The target is a transcription regulator PadR N-terminal domain-containing protein from the TACK group.

Target sequence: MMFLEKISREMRERIVKGFLDIAIMAKLREGNPMSGYDVIAFVHEEFGILLSSGTVYSVLYSMERNGLVRGMWTKRKRVYKLTGRGEEIIKAVLNLIEEIQKTVKLLIGSK

Starting binder sequence: MSDSEQKELRKSARRYLERLEDDFADEIKEIKDDENAEESEEALSRLYRKMLKEVGDFLEDQLENFSDERFEDFLFDQAGNFEDRFRRLLR

Here is the predicted structure of the unmutated complex.
Amino acid sequence: MMFLEKISREMRERIVKGFLDIAIMAKLREGNPMSGYDVIAFVHEEFGILLSSGTVYSVLYSMERNGLVRGMWTKRKRVYKLTGRGEEIIKAVLNLIEEIQKTVKLLIGSK
Amino acid sequence: MSDSEQKELRKSARRYLERLEDDFADEIKEIKDDENAEESEEALSRLYRKMLKEVGDFLEDQLENFSDERFEDFLFDQAGNFEDRFRRLLR
Repeated sequence: MMFLEKISREMRERIVKGFLDIAIMAKLREGNPMSGYDVIAFVHEEFGILLSSGTVYSVLYSMERNGLVRGMWTKRKRVYKLTGRGEEIIKAVLNLIEEIQKTVKLLIGSK
Repeated sequence: MSDSEQKELRKSARRYLERLEDDFADEIKEIKDDENAEESEEALSRLYRKMLKEVGDFLEDQLENFSDERFEDFLFDQAGNFEDRFRRLLR
């Protein structure tokens, strides 16, 4: 019981960290801008995982440098929206969901 | 920013995070010394979320005034290291 739950949580956290940029883009498509703290809260609410501020802010800044999101300073808080390029990328990723699932199955099953 | 300015900002950030860690360590000790053990876990969880917000606020405060990729990466690394040490204090 506790062993399997611990493994499940560790795998969930690893997957969420590995897909964090995608998860942020998918959430931003809903139209509500997000700050770094909003991302921390969103991930905690949806997945029961508290990500570090260093991780979340690093991903957001990297996404902005790559043109996937655009930040604005408001009330000393940086708030992010999806760019046109970010919209194109997340749409493409969502069309690849089955391929992503197959890749994960092969990665684990080939052992 | 100049190399000299970045050096001083990095030093200042390290000092701030060291002070912040000391303050949180005191709060953790106070919560753990409380006789109500069941409520201690909830209090530590709230403190962890408070810490994440304070670190995020610090990062935003620094980065609002300075746009330099090397400094940004330094700050994110320092925040991650701080948060790892915080989690160890909770155990």

All structures and outcomes described here were computed, and none has been tested in the laboratory.

The first candidate combined R49G and G56R in the binder's second helix with E83D in its third, and was predicted to bind far worse than the starting design. In that parent, Arg49 lay against the target's Leu50, Gly56 skimmed target Ser53 and Tyr57, and Glu83 hydrogen-bonded to target Ser52, Ser53 and the Gly54 backbone. The candidate could not be placed reliably. A shorter acid may have fallen short of the serines, or arginine may have crowded a spot suited to glycine.

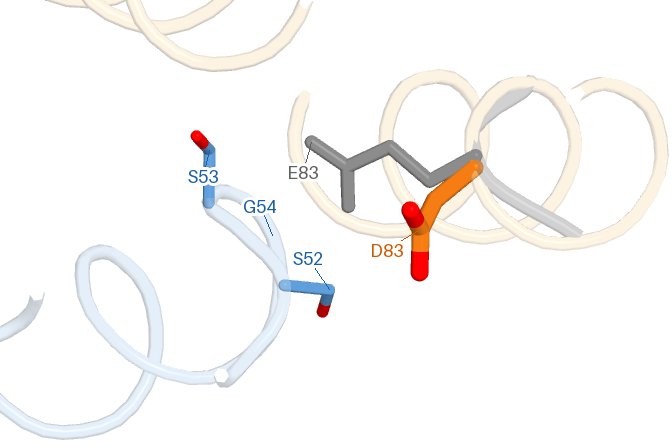
E83D, with the candidate laid onto the parent's pose near target Ser52, Ser53 and Gly54, showing the old side chain in gray, the new in orange and target residues in blue. Here and below, any dashes link polar atoms that lie close in one sampled model; the text goes by what most predictions agree on, which may be fewer bonds.

R49K, G56D and E64G together ranked far lower than the parent. Lys49 let go of the target's Leu50, and Gly64 only grazed target Trp73, where Glu64 had packed and also formed a salt bridge with target Arg76. Asp56 did reach target Tyr37 and Tyr57, but the binder's Leu52 lost its hold on target Leu50, Ser52 and Ser53. The helix seems to have shifted, giving up more than it gained.

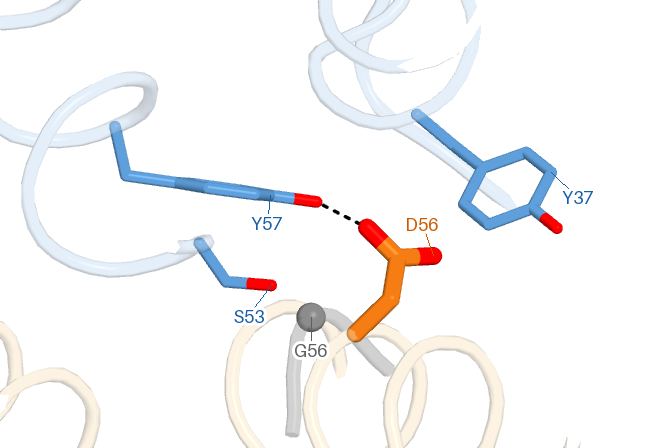
G56D beside target Tyr37, Ser53 and Tyr57.

A candidate carrying L63I, E69L and E72I was far inferior by the score. The binder's Leu63 had rested on target Tyr61 and Trp73, while Glu69 and Glu72, in the third helix, both paired with target Arg65. No dependable complex emerged. Taking those acids away from the arginine was a plausible cause, though the branched isoleucine at 63 may also have fitted poorly.

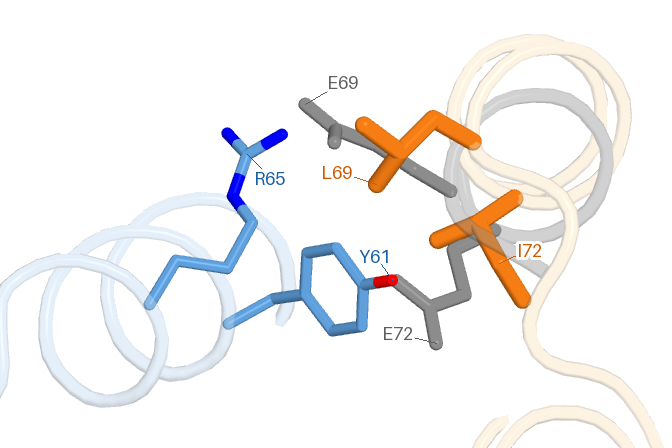
E69L and E72I with target Tyr61 and Arg65.

The single edit L59N was predicted to bind much worse. Leu59, in the second helix, had packed against the target's Ser53 and Tyr57, and with asparagine there the binding arrangement became uncertain. A small polar amide is a poor substitute for leucine against an aromatic ring, so this position probably needed its hydrophobic surface.

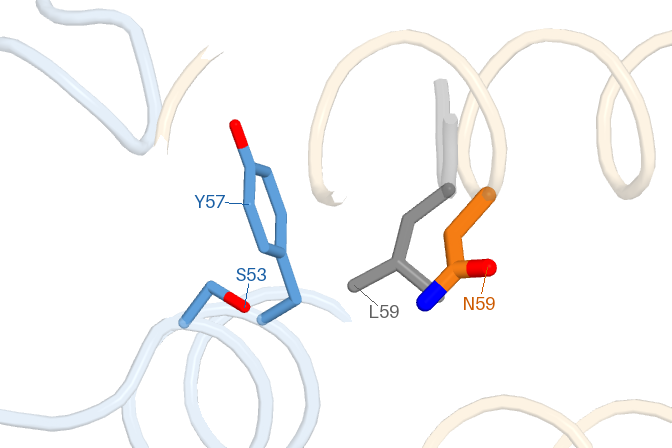
L59N next to target Ser53 and Tyr57.

E60T, also made alone, ranked far lower. The binder's Glu60 had hydrogen-bonded to target Tyr57 and lain against that ring, Trp73 and Lys77. The threonine candidate found no convincing position on the target. I would infer that a carboxylate suited this site, between a tyrosine hydroxyl and a lysine, in a way that a neutral, β-branched side chain could not.

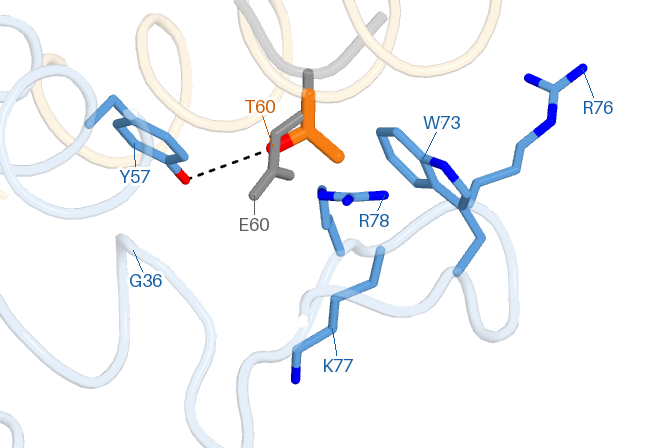
E60T among target Tyr57, Trp73, Arg76, Lys77 and Arg78.

With R49G, D61N and R87A, predicted binding was again far worse. The edits removed the side chain that met target Leu50, the charge with which the binder's Asp61 paired with target Arg76, and an arginine that only brushed target Ser52. The resulting pose was too uncertain to read. Glycine at 49 could have cost both packing and helix stability, but it was not tested alone.

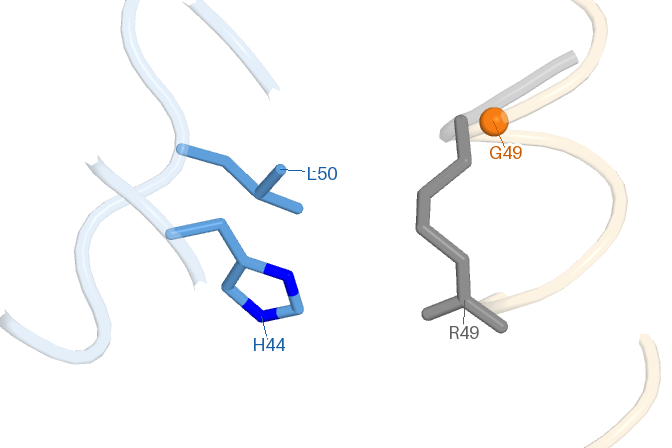
R49G near target His44 and Leu50, with the candidate laid onto the parent's pose.

E64Q ranked about level with the parent. Glutamine gave up the salt bridge and packing with target Arg76, but stayed on target Trp73 and added a hydrogen bond to the backbone of target Lys75. The charge at this position appeared dispensable when a polar side chain of the same length replaced it. The edit was not kept at this point.

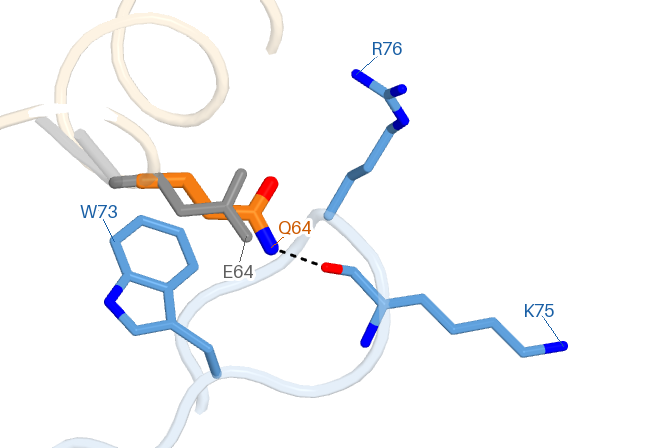
E64Q with target Trp73, Lys75 and Arg76.

The combination of K53Y, F76Y and R87E was inferior by the score, and by a wide margin. The binder's Lys53 had leaned on target Tyr37, and its Phe76 had packed against Tyr57, Ser58 and Tyr61 of a target helix, whereas Arg87 was peripheral. There was no trustworthy pose to inspect. An added hydroxyl might have been hard to accommodate at 76, but either of the other edits could have contributed.

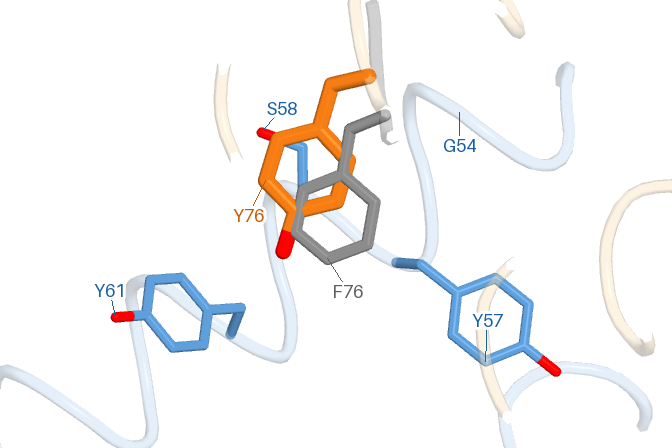
F76Y against target Gly54, Tyr57, Ser58 and Tyr61.

E69M was predicted to bind worse. Methionine still packed along the target's Arg65, as Glu69 had, but could not form the salt bridge. Since the packing survived, the loss pointed to the negative charge as the useful feature here.

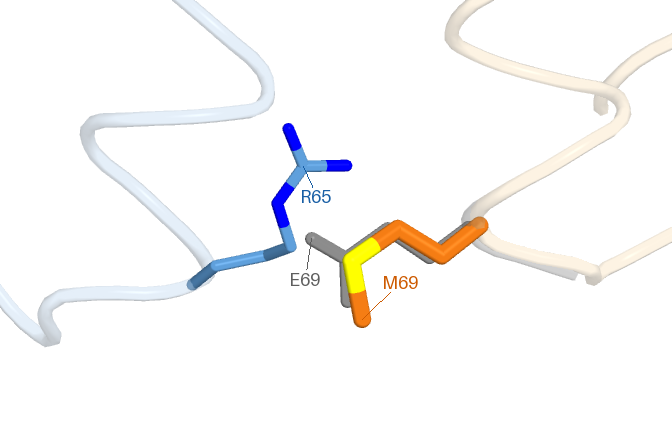
E69M beside target Arg65.

Y48V, L52H and E83Q, made together, ranked far below the parent. All were at the target loop running from Leu50 to Ser52: the binder's Tyr48 and Leu52 had covered Leu50, and Glu83 had hydrogen-bonded to Ser52 and neighbouring Ser53. The candidate had no well-defined placement. Less hydrophobic cover and a weaker hydrogen-bond acceptor were both reasonable suspects, and could not be separated.

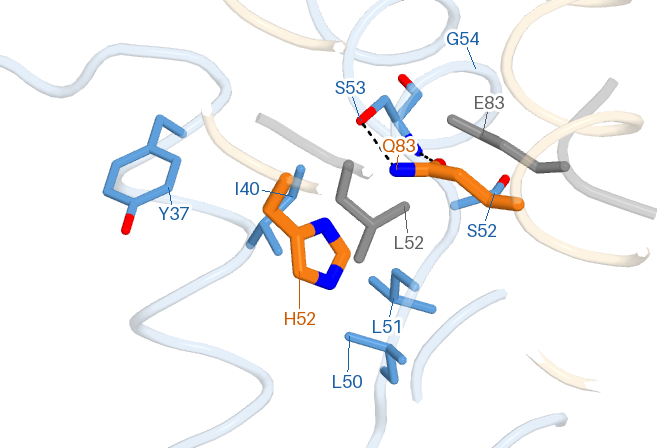
L52H and E83Q near target Tyr37, Ile40 and the stretch from Leu50 to Gly54.

Shortening an acid with E64D gave a candidate predicted to bind far worse. Asp64 still touched target Trp73 but no longer reached target Arg76, and the binder's Asp61 lost its salt bridge to that arginine too. Glutamine had been tolerated at 64, so length seemed to matter more than charge, although the contacts only partly explained so large a drop.

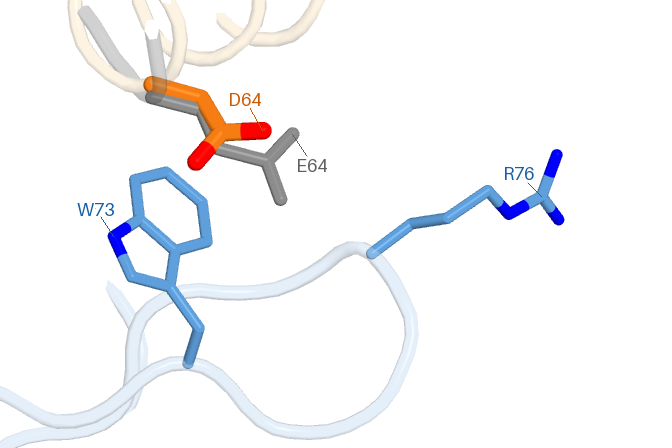
E64D with target Trp73 and Arg76.

D61N on its own was neither superior nor inferior by the score. The salt bridge from Asp61 to target Arg76 disappeared, and asparagine made no lasting contact in its place. That ion pair evidently added little, which suggested that the earlier candidate containing D61N had suffered mainly from R49G, R87A or the combination.

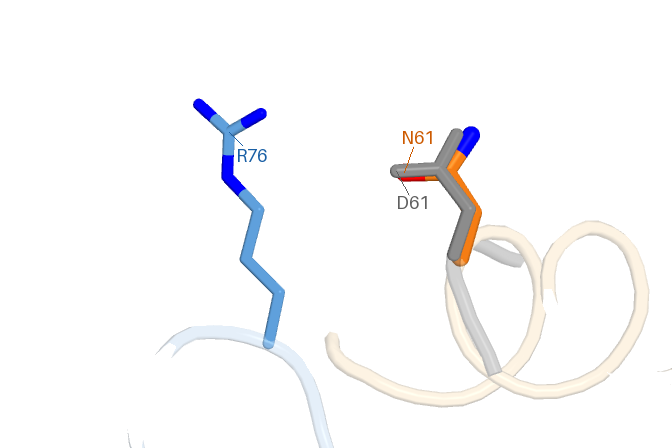
D61N near target Arg76.

E60D was predicted to bind better. Aspartate kept the hydrogen bond to target Tyr57 and the packing on target Tyr57, Trp73 and Lys77. The differences lay nearby: the backbone of the binder's Gly56 gained a hydrogen bond to Tyr57, and its Lys53 came close to Lys77, a like charge. The shorter acid may have let the helix settle nearer the target while keeping the carboxylate that threonine lacked. This candidate became the parent.

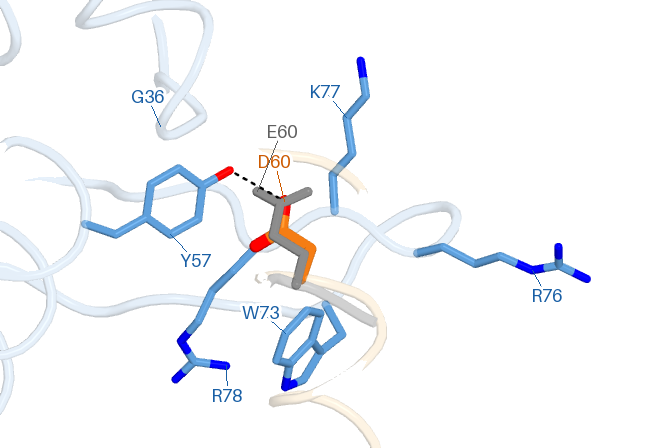
E60D among target Tyr57, Trp73, Arg76, Lys77 and Arg78.

L63M ranked lower than the new parent. There Leu63 packed on the target's Tyr61, whereas methionine lay on target Trp73 instead. The close approach of binder Lys53 to target Lys77 also vanished, without rescuing the candidate. Leucine's compact, branched shape was probably the better match for Tyr61.

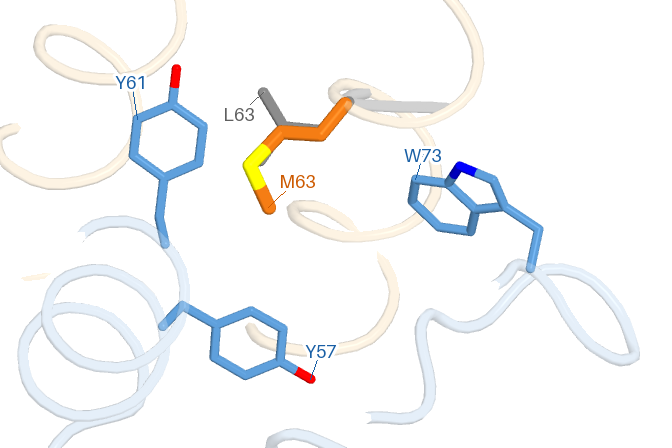
L63M with target Tyr57, Tyr61 and Trp73.

L52F left predicted binding essentially unchanged. The larger ring kept target Leu50 and reached target Tyr37 and Ile40, but the backbone hydrogen bond from this position to target Ser53 was lost. So were the contacts of binder Arg49 with Leu50, Val55 with Ser53 and Gly56 with target Tyr57. Gains and losses apparently cancelled, and leucine stayed.

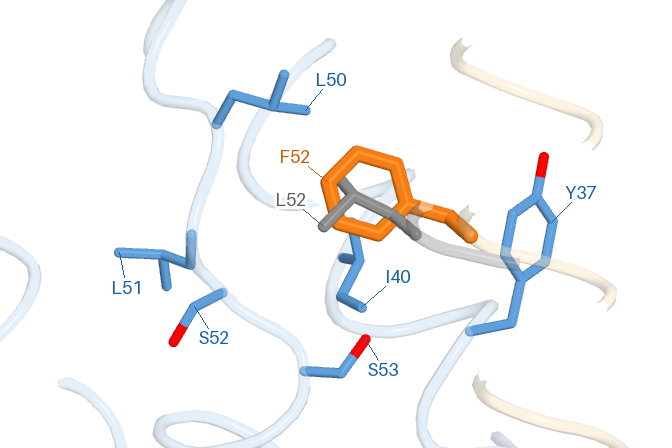
L52F near target Tyr37, Ile40 and Leu50 to Ser53.

A candidate with V55T, E64Q and G80N was superior by the score. The binder's Thr55 packed on target Ser53 just as valine had, and Gln64 touched target Arg76 as well as Trp73, the only partner of Glu64 in this parent. In the third helix, Gly80 had scarcely met target Gly54, but Asn80 packed on it and hydrogen-bonded to target Ser52 and the backbone of target Thr55. Those new bonds offered an attractive explanation, though no candidate isolated G80N. All three edits were carried into the new parent.

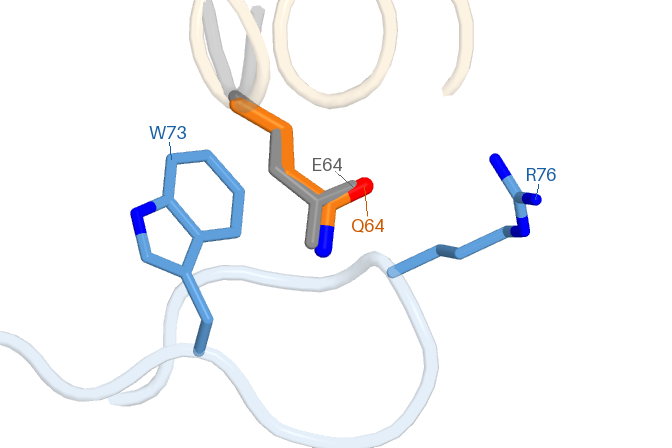
E64Q beside target Trp73 and Arg76.

D60V, D61W and N80L together were predicted to bind far worse. Val60 stayed on target Tyr57 and Trp73 but lost the hydrogen bond to Tyr57 and the contact with target Lys77, while Trp61 found no stable partner. Leu80 still covered target Gly54, without asparagine's hydrogen bonds. The binder's Gly56 also lost its bond to Tyr57, and Gln64 left target Arg76. Hydrophobic packing seemed unable to replace the polar contacts, though the blame could not be divided.

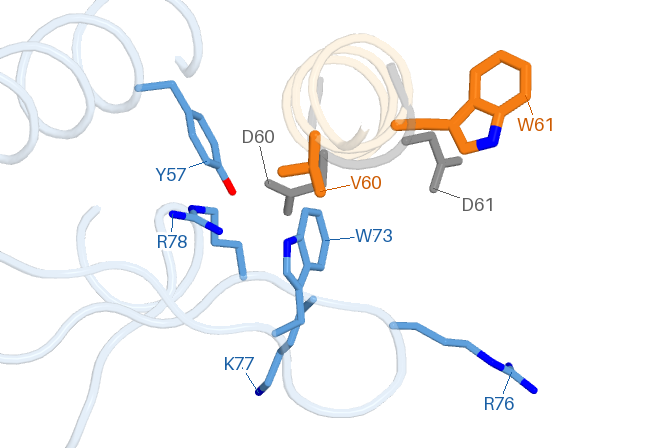
D60V and D61W with target Tyr57, Trp73, Arg76, Lys77 and Arg78.

S2P ranked about the same as the parent. Neither serine nor proline, in the loop at the binder's N-terminus, made steady contact with the target, and the edit was not kept.

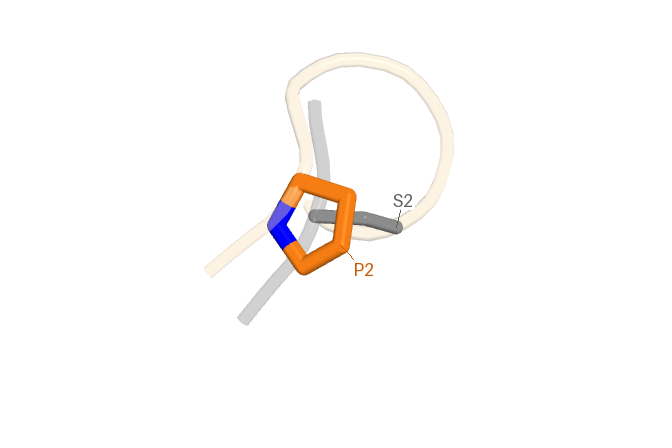
S2P, with no target residue close enough to be drawn.

The best design overall carried V55T, E60D, E64Q and G80N. It ranked far higher than the starting design, and its interface was predicted with confidence.

Final binder sequence: MSDSEQKELRKSARRYLERLEDDFADEIKEIKDDENAEESEEALSRLYRKMLKETGDFLDDQLQNFSDERFEDFLFDQANNFEDRFRRLLR

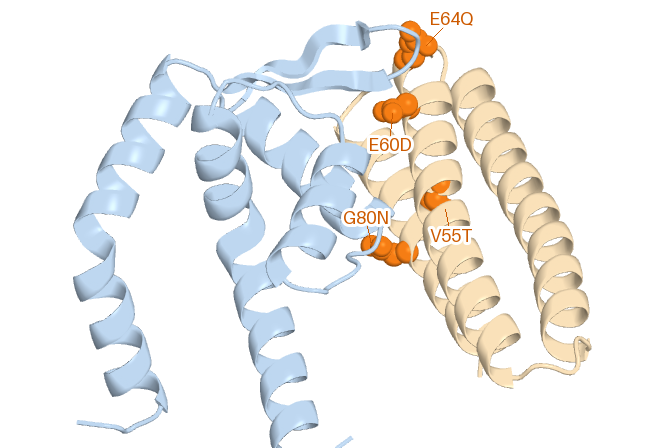
The whole final complex, with the target in pale blue, the binder in pale orange and side chains that differ from the start as orange spheres.

For this target, the predictions favored a binder whose second and third helices met the target helix from Ser53 to Arg65 with a mix of hydrophobic packing and well-placed polar groups. Binder Leu59, Leu63 and Phe76 covered target Tyr57 and Tyr61, and both a polar residue at 59 and methionine at 63 were disfavored. Binder Tyr48, Arg49 and Leu52 covered target Leu50, with phenylalanine at 52 tolerated but no better.

Among the binder's polar positions, the predictions favored an acid at 60, preferably aspartate, facing target Tyr57 and Lys77, and glutamate at 69, alongside Glu72, facing target Arg65. Position 64 needed the reach of glutamate or glutamine near target Trp73, while the charge at 61 was optional. Asn80 and Glu83 supplied hydrogen bonds around target Ser52 to Thr55, and Gly56 offered its backbone to target Tyr57, although these positions were only changed in combination. The changes to avoid, by these predictions, were shortening the side chain at 64, removing the acid at 60 or 69, and trading hydrogen-bonding groups for hydrophobic bulk.